# Editing a minibinder against a ThuA domain-containing protein

The site on this ThuA domain-containing protein from Actinomycetes posed two chemical problems at once: a strand whose backbone needed hydrogen-bond partners, and nonpolar side chains on either side that needed shelter from water. All structures and binding effects here were computed, so they are plausible estimates rather than measurements.

Target: MGAENNFAVDWTEDVTQLSSPSRLFRYNAVIFMSTTRDTLDDPAQTALRQYIRGGGGFVGIHNAFGTEYNWEWYEGLLGGANYYDHGRNQPGTVVTMGGRDVSTAGLPARWDFTDEWYNLVPFPSRVRILAKVDESTLPEGPTGGSGHPGHGRNHPVSWCQYYDGGRSWVTTLGHAVEAWTDTPMTGDGYFLRHVLGGIESAMGHSPFCQ

Starting binder: PSREEAPVMLQAMLELALELGLEVEVEPTDDDGEYNLIFLVRRDPDGRRWEVLGVEIRENRVILFARRRRR

The 71-residue binder paired its second strand with target N28 to M33, laid its helix against target W180 and L192 to E200, and ran its fourth strand along target N5 to W11. Each variant was made from the baseline, the best binder so far.

## L16->D + L53->F + R61->Y

Judged against the baseline, L16->D + L53->F + R61->Y greatly diminished predicted binding. Binder L16 had nestled among target L192, V195, L196 and I199, R61 had formed a salt bridge with target D10, and L53 had grazed target N6. No reliable pose emerged. Burying a carboxylate and losing the bridge could both have hurt.

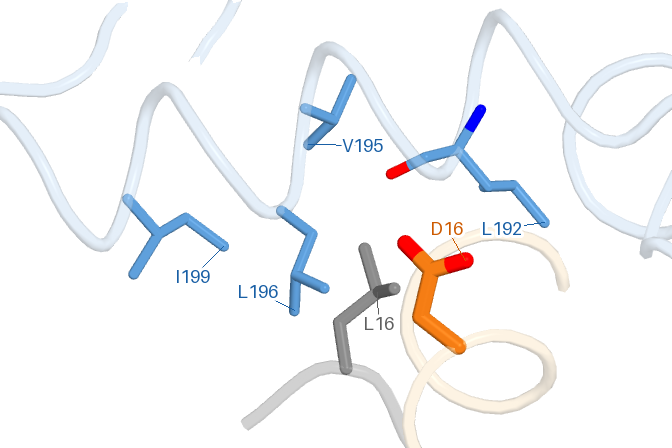
L16->D overlaid on the baseline pose, with the old side chain gray, the new orange, and target L192, V195, L196 and I199 blue. Here and below, any dashes link polar atoms that lie close in one sampled model; the text counts only contacts that most of the models share.

## L37->F + L53->F

Predicted binding after L37->F + L53->F deteriorated sharply, and the binder could not be placed with confidence. Its second-strand L37 had met target M33 through both backbone and side chain. A ring might have crowded that pairing, although L53->F was equally suspect.

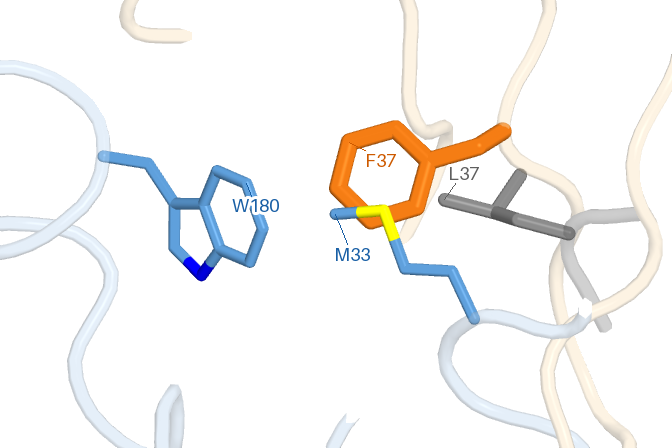
L37->F overlaid on the baseline pose, beside target M33 and W180.

## L22->M + L53->F

Our calculations indicated that L22->M + L53->F strongly disfavored complex formation, leaving the pose uncertain. Binder L22, on the first strand, had rested against target M203. L53->F was common to all three setbacks, but was never tested alone.

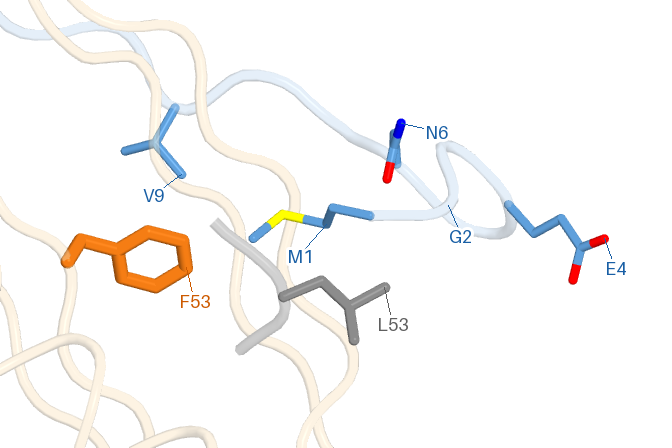
L53->F overlaid on the baseline pose, near target N6 and V9.

## E27->L + L64->I

With E27->L + L64->I, predicted binding moved steeply upward. Binder E27, on the first strand, had touched target Q17; leucine also reached target L18, plausibly a better partner for a hydrocarbon than for a charge. Binder position 64 traded packing against target V9 for glancing contacts with F7 and A8, while binder L37 gained packing against target S34. Both edits were carried forward, their contributions unresolved.

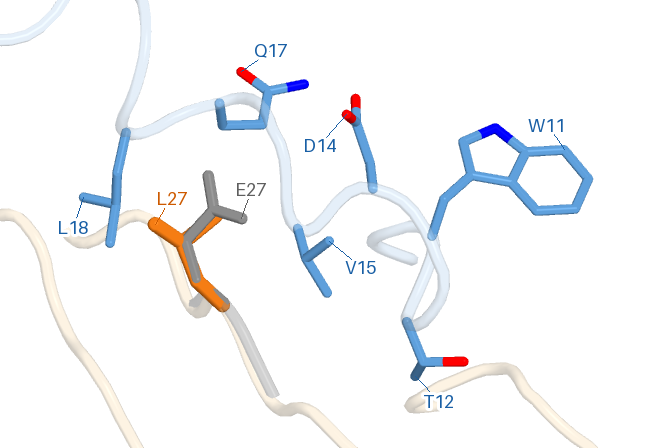
E27->L beside target V15, Q17 and L18.

## M9->E + N36->T + F39->A

Here M9->E + N36->T + F39->A greatly lowered predicted binding, and no dependable pose remained. Binder M9 had touched target M33, V177 and W180, F39 had covered target I31 and M33, and N36 had hydrogen-bonded to target T36. Adding charge and removing a ring probably spoiled the nonpolar cluster.

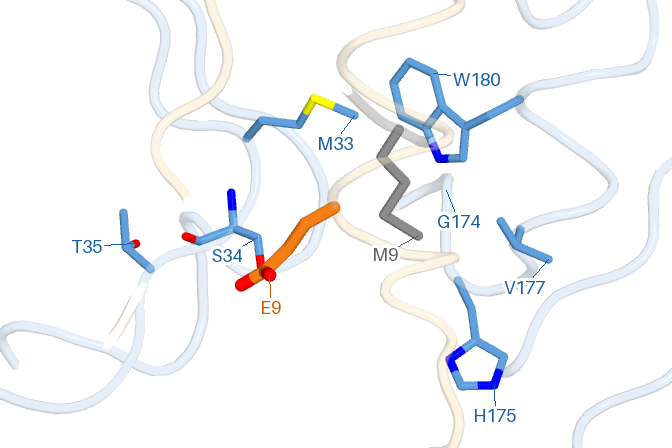
M9->E overlaid on the baseline pose, among target M33, V177 and W180.

## P7->A + M9->R

Against the baseline, P7->A + M9->R conferred much weaker predicted binding. In the binder's helix, arginine kept methionine's contacts with target M33 and W180, lost V177 and hydrogen-bonded to the H175 backbone. Binder M13 also lost target W180. Position 7 had no consistent target contact either way, so any effect there was presumably indirect.

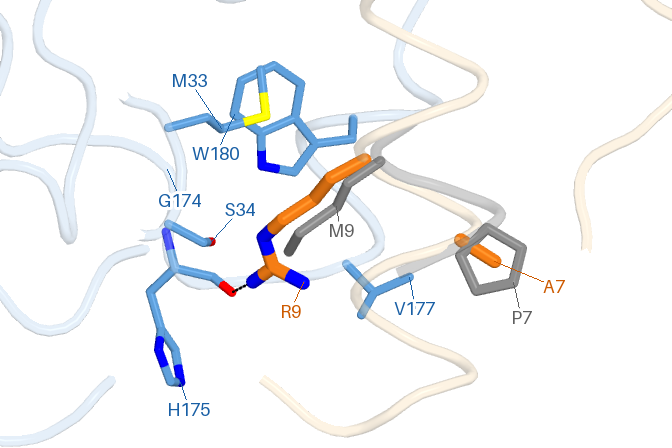
P7->A + M9->R, with target M33, H175, V177 and W180.

## R42->V + W50->T + V62->H

Modelled binding after R42->V + W50->T + V62->H deteriorated severely, with no trustworthy pose. Binder R42 had leaned on target Y27, but W50 had lacked a steady partner and V62 had only skimmed target A8 to D10. These sparse contacts did not explain so large a drop.

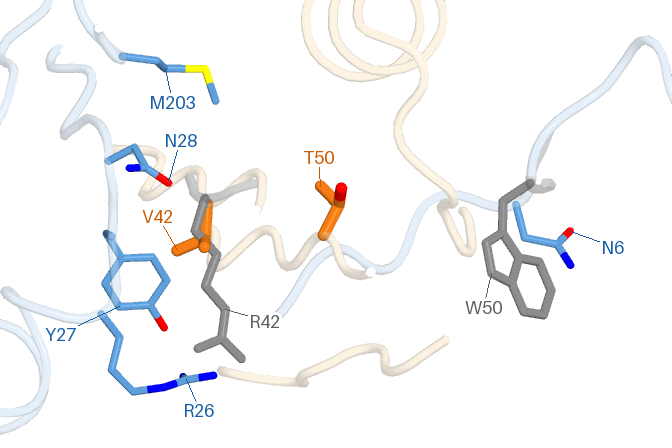
R42->V + W50->T, with target N6, R26 and Y27.

## L37->I + I38->L + W50->M

The calculations indicated that L37->I + I38->L + W50->M heavily disfavored the complex. Binder position 37 kept its backbone bonds to target M33 and S34 but stopped packing against them, position 38 lost target T35, and M50 merely brushed target F7. Side-chain branching apparently mattered even with the strands paired.

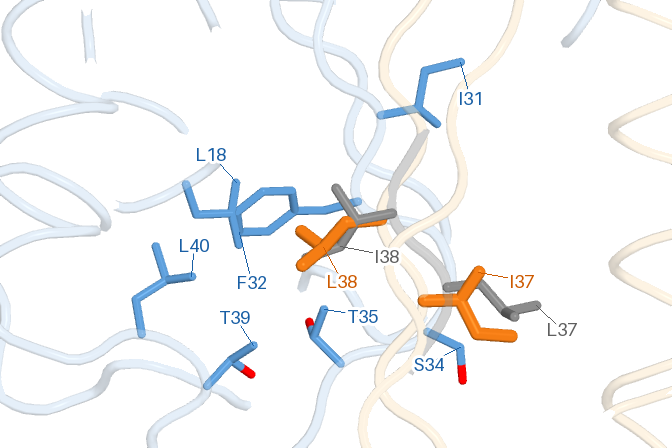
L37->I + I38->L, with target L18, F32, S34 and T35.

## L20->W + Y35->I + A66->S

For L20->W + Y35->I + A66->S, predicted binding showed no clear shift. Binder I35 gained packing against target W11 and a hydrogen bond to S34, while binder S66 exchanged packing against target F7 for hydrogen bonds to N5. However, binder W20 lost target I199 and E200, and binder L16 and E19 lost target L196. Gains and losses may have cancelled, and the baseline stood.

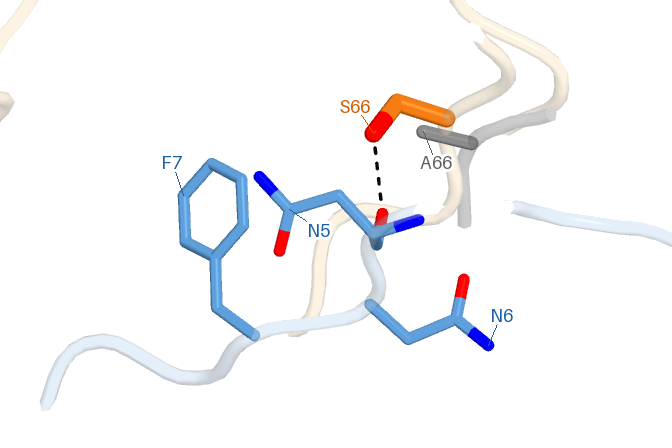
A66->S beside target N5, N6 and F7.

## A12->G + L27->I

Here A12->G + L27->I lowered predicted binding. Without its methyl group, binder position 12 scarcely reached target W180, and glycine may also have loosened the helix. Binder I27 kept target L18 but lost Q17.

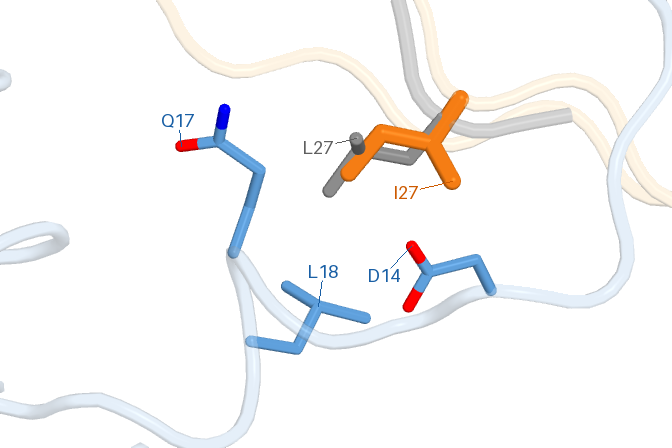
L27->I beside target D14, Q17 and L18.

## N36->M + L37->V + V62->Y

Judged against the baseline, N36->M + L37->V + V62->Y greatly diminished computed binding. Binder M36 lay against target S34, T35 and T39 but forfeited asparagine's hydrogen bonds to T36. The shorter binder V37 retained only its backbone bond to target M33, and position 62 stayed peripheral. Broader contact seemingly could not replace specific bonding and fit.

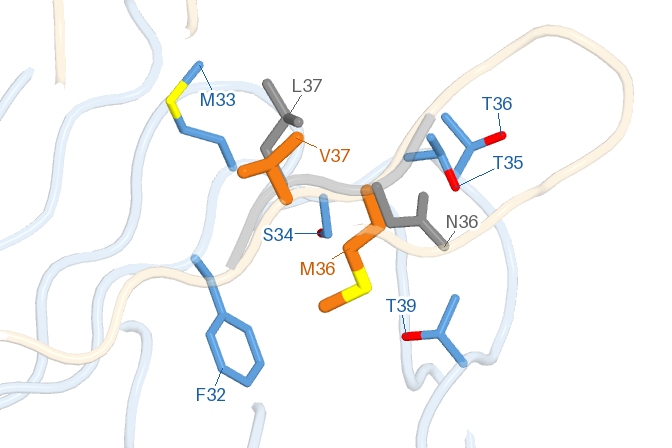
N36->M + L37->V, with target M33, S34, T35 and T36.

## L37->I + I38->V

Expected binding after L37->I + I38->V deteriorated steeply. Binder I37 kept only the backbone bond to target M33, while V38 held target F32 but lost L18 and T35. Both replacements generally suit strands, so the cause was more likely lost packing.

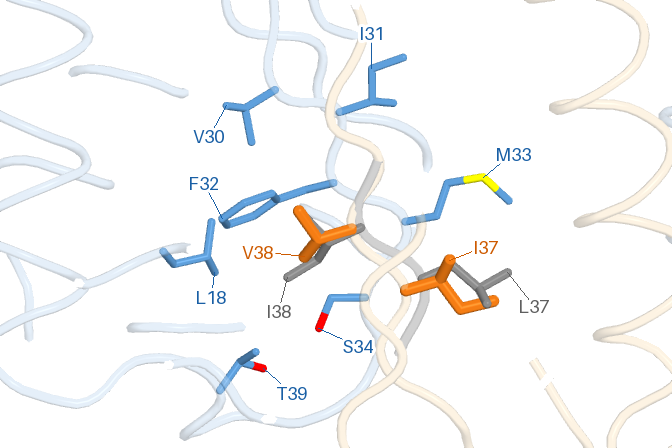
L37->I + I38->V, with target L18, F32, M33 and S34.

## E5->W + L27->F + N60->D

Our calculations indicated that E5->W + L27->F + N60->D disfavored complex formation. The rings found no new partners: binder W5 still met target V177, and F27 still met target Q17 and L18. Binder D60 lost a faint contact with target W11. Elsewhere, binder M9 lost target V177 and L37 lost target S34, suggesting that the bulk disturbed its surroundings.

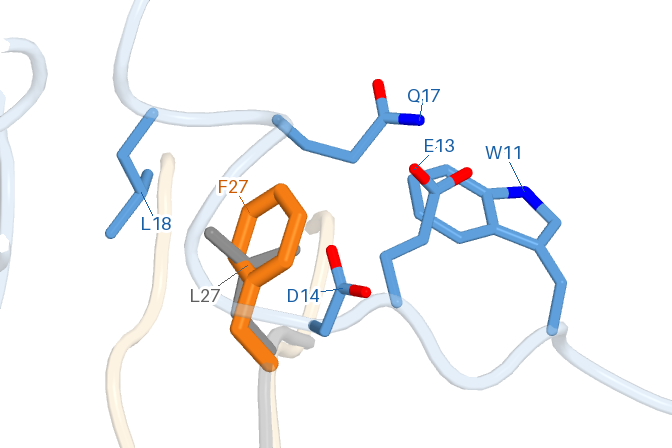
L27->F beside target E13, Q17 and L18.

## Y35->W + V62->G

With Y35->W + V62->G, predicted binding went sharply downward and the pose became unreliable. Binder Y35 had only grazed target S34, and V62 target A8 to D10, so the contacts explained little. Glycine may have destabilized the fourth strand.

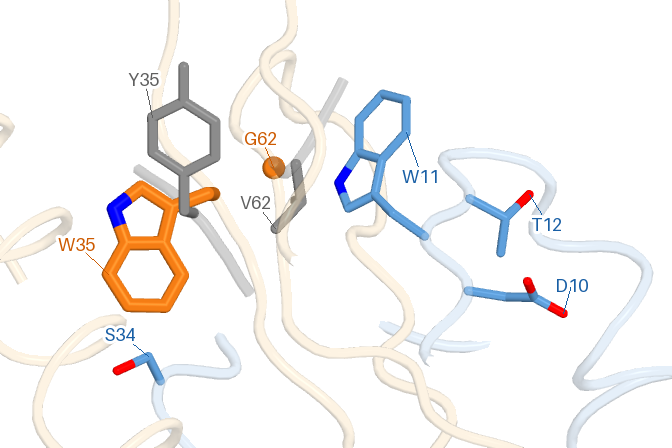
Y35->W + V62->G, with target D10, W11, T12 and S34.

## M9->R + P28->V + A66->L

Here M9->R + P28->V + A66->L raised predicted binding, and all three edits were carried forward. Binder R9 again exchanged target V177 for a hydrogen bond to the H175 backbone while keeping M33 and W180, as suits a long aliphatic stem with a polar tip. Binder V28 and L66 touched target T12 and F7, respectively, more lightly than their predecessors. Since the same arginine had fared badly alongside P7->A, its companions evidently mattered; replacing P28 may have relaxed the first strand.

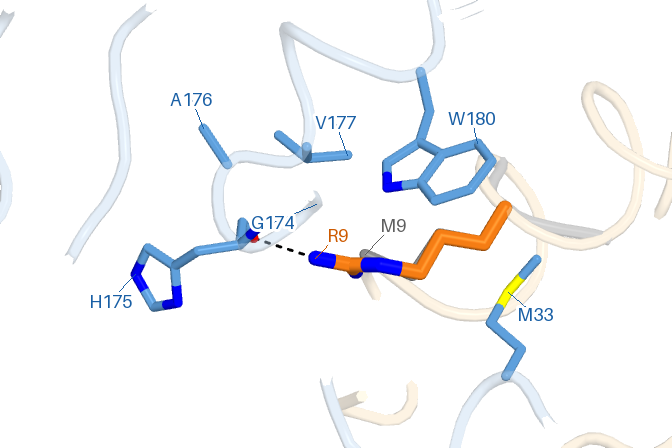
M9->R among target M33, H175, V177 and W180.

## L27->V + V28->L + V41->F

Against the new baseline, L27->V + V28->L + V41->F diminished predicted binding. Binder V27 kept target L18 but lost E13, and position 28 remained marginal. On the second strand, binder F41 preserved its backbone bonds but traded packing against target A29 and M203 for I199. Binder L16 lost target L192, perhaps because the ring nudged the helix.

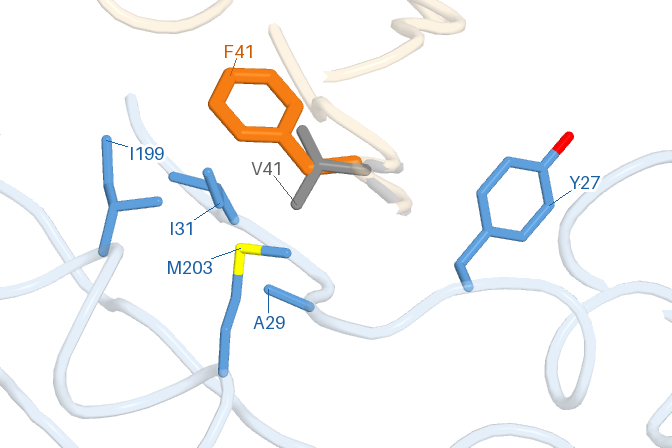
V41->F among target A29, I31, I199 and M203.

## L22->M + L66->V

Predicted binding after L22->M + L66->V deteriorated. Binder M22 reached target I199 as well as M203, V66 settled against target F7, and binder E23 gained a salt bridge to target R26. Binder R43 lost its hydrogen bond to the target M203 backbone, but the contacts did not clearly explain the decline.

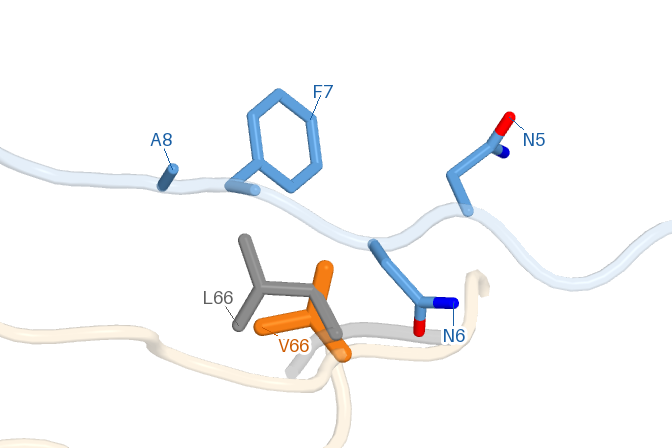
L66->V beside target N5, N6, F7 and A8.

## The resulting design

The best design carried M9->R + E27->L + P28->V + L64->I + A66->L. Its interface was confidently modelled, and it was predicted to bind far better than the start.

Final binder: PSREEAPVRLQAMLELALELGLEVEVLVTDDDGEYNLIFLVRRDPDGRRWEVLGVEIRENRVIIFLRRRRR

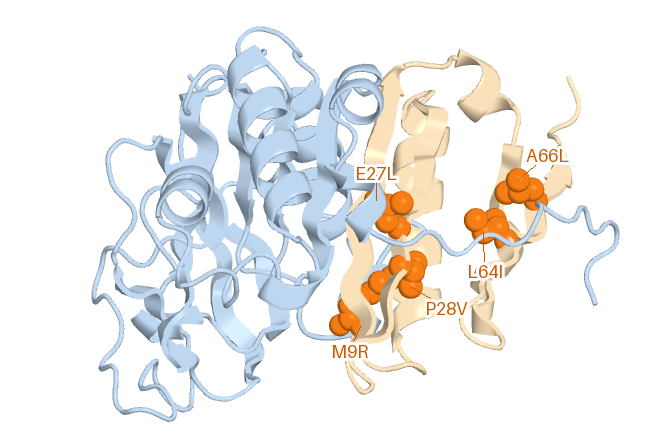
The final complex, with the target pale blue, the binder pale orange and side chains that differ from the start as orange spheres.

## What this target wants

The predictions favored a binder strand paired with target N28 to S34, with asparagine at binder position 36 to hydrogen-bond to target T36, followed by the closely fitted nonpolar binder residues L37, I38, F39, L40 and V41. In the helix, they favored A12 and M13 against target W180, and leucines at 16 and 20 along target L192 to E200. Binder position 9 accommodated methionine or, with suitable companion edits, arginine. Leucine at 27, facing target L18, appeared in both improved designs.

They disfavored variants that put acidic residues into the nonpolar patches, changed size or branching at 37 and 38, introduced glycine into helix or strand, or placed phenylalanine at 53. No variant with a new aromatic side chain improved predicted binding. Because edits always came in groups, these preferences for single positions remain inferences.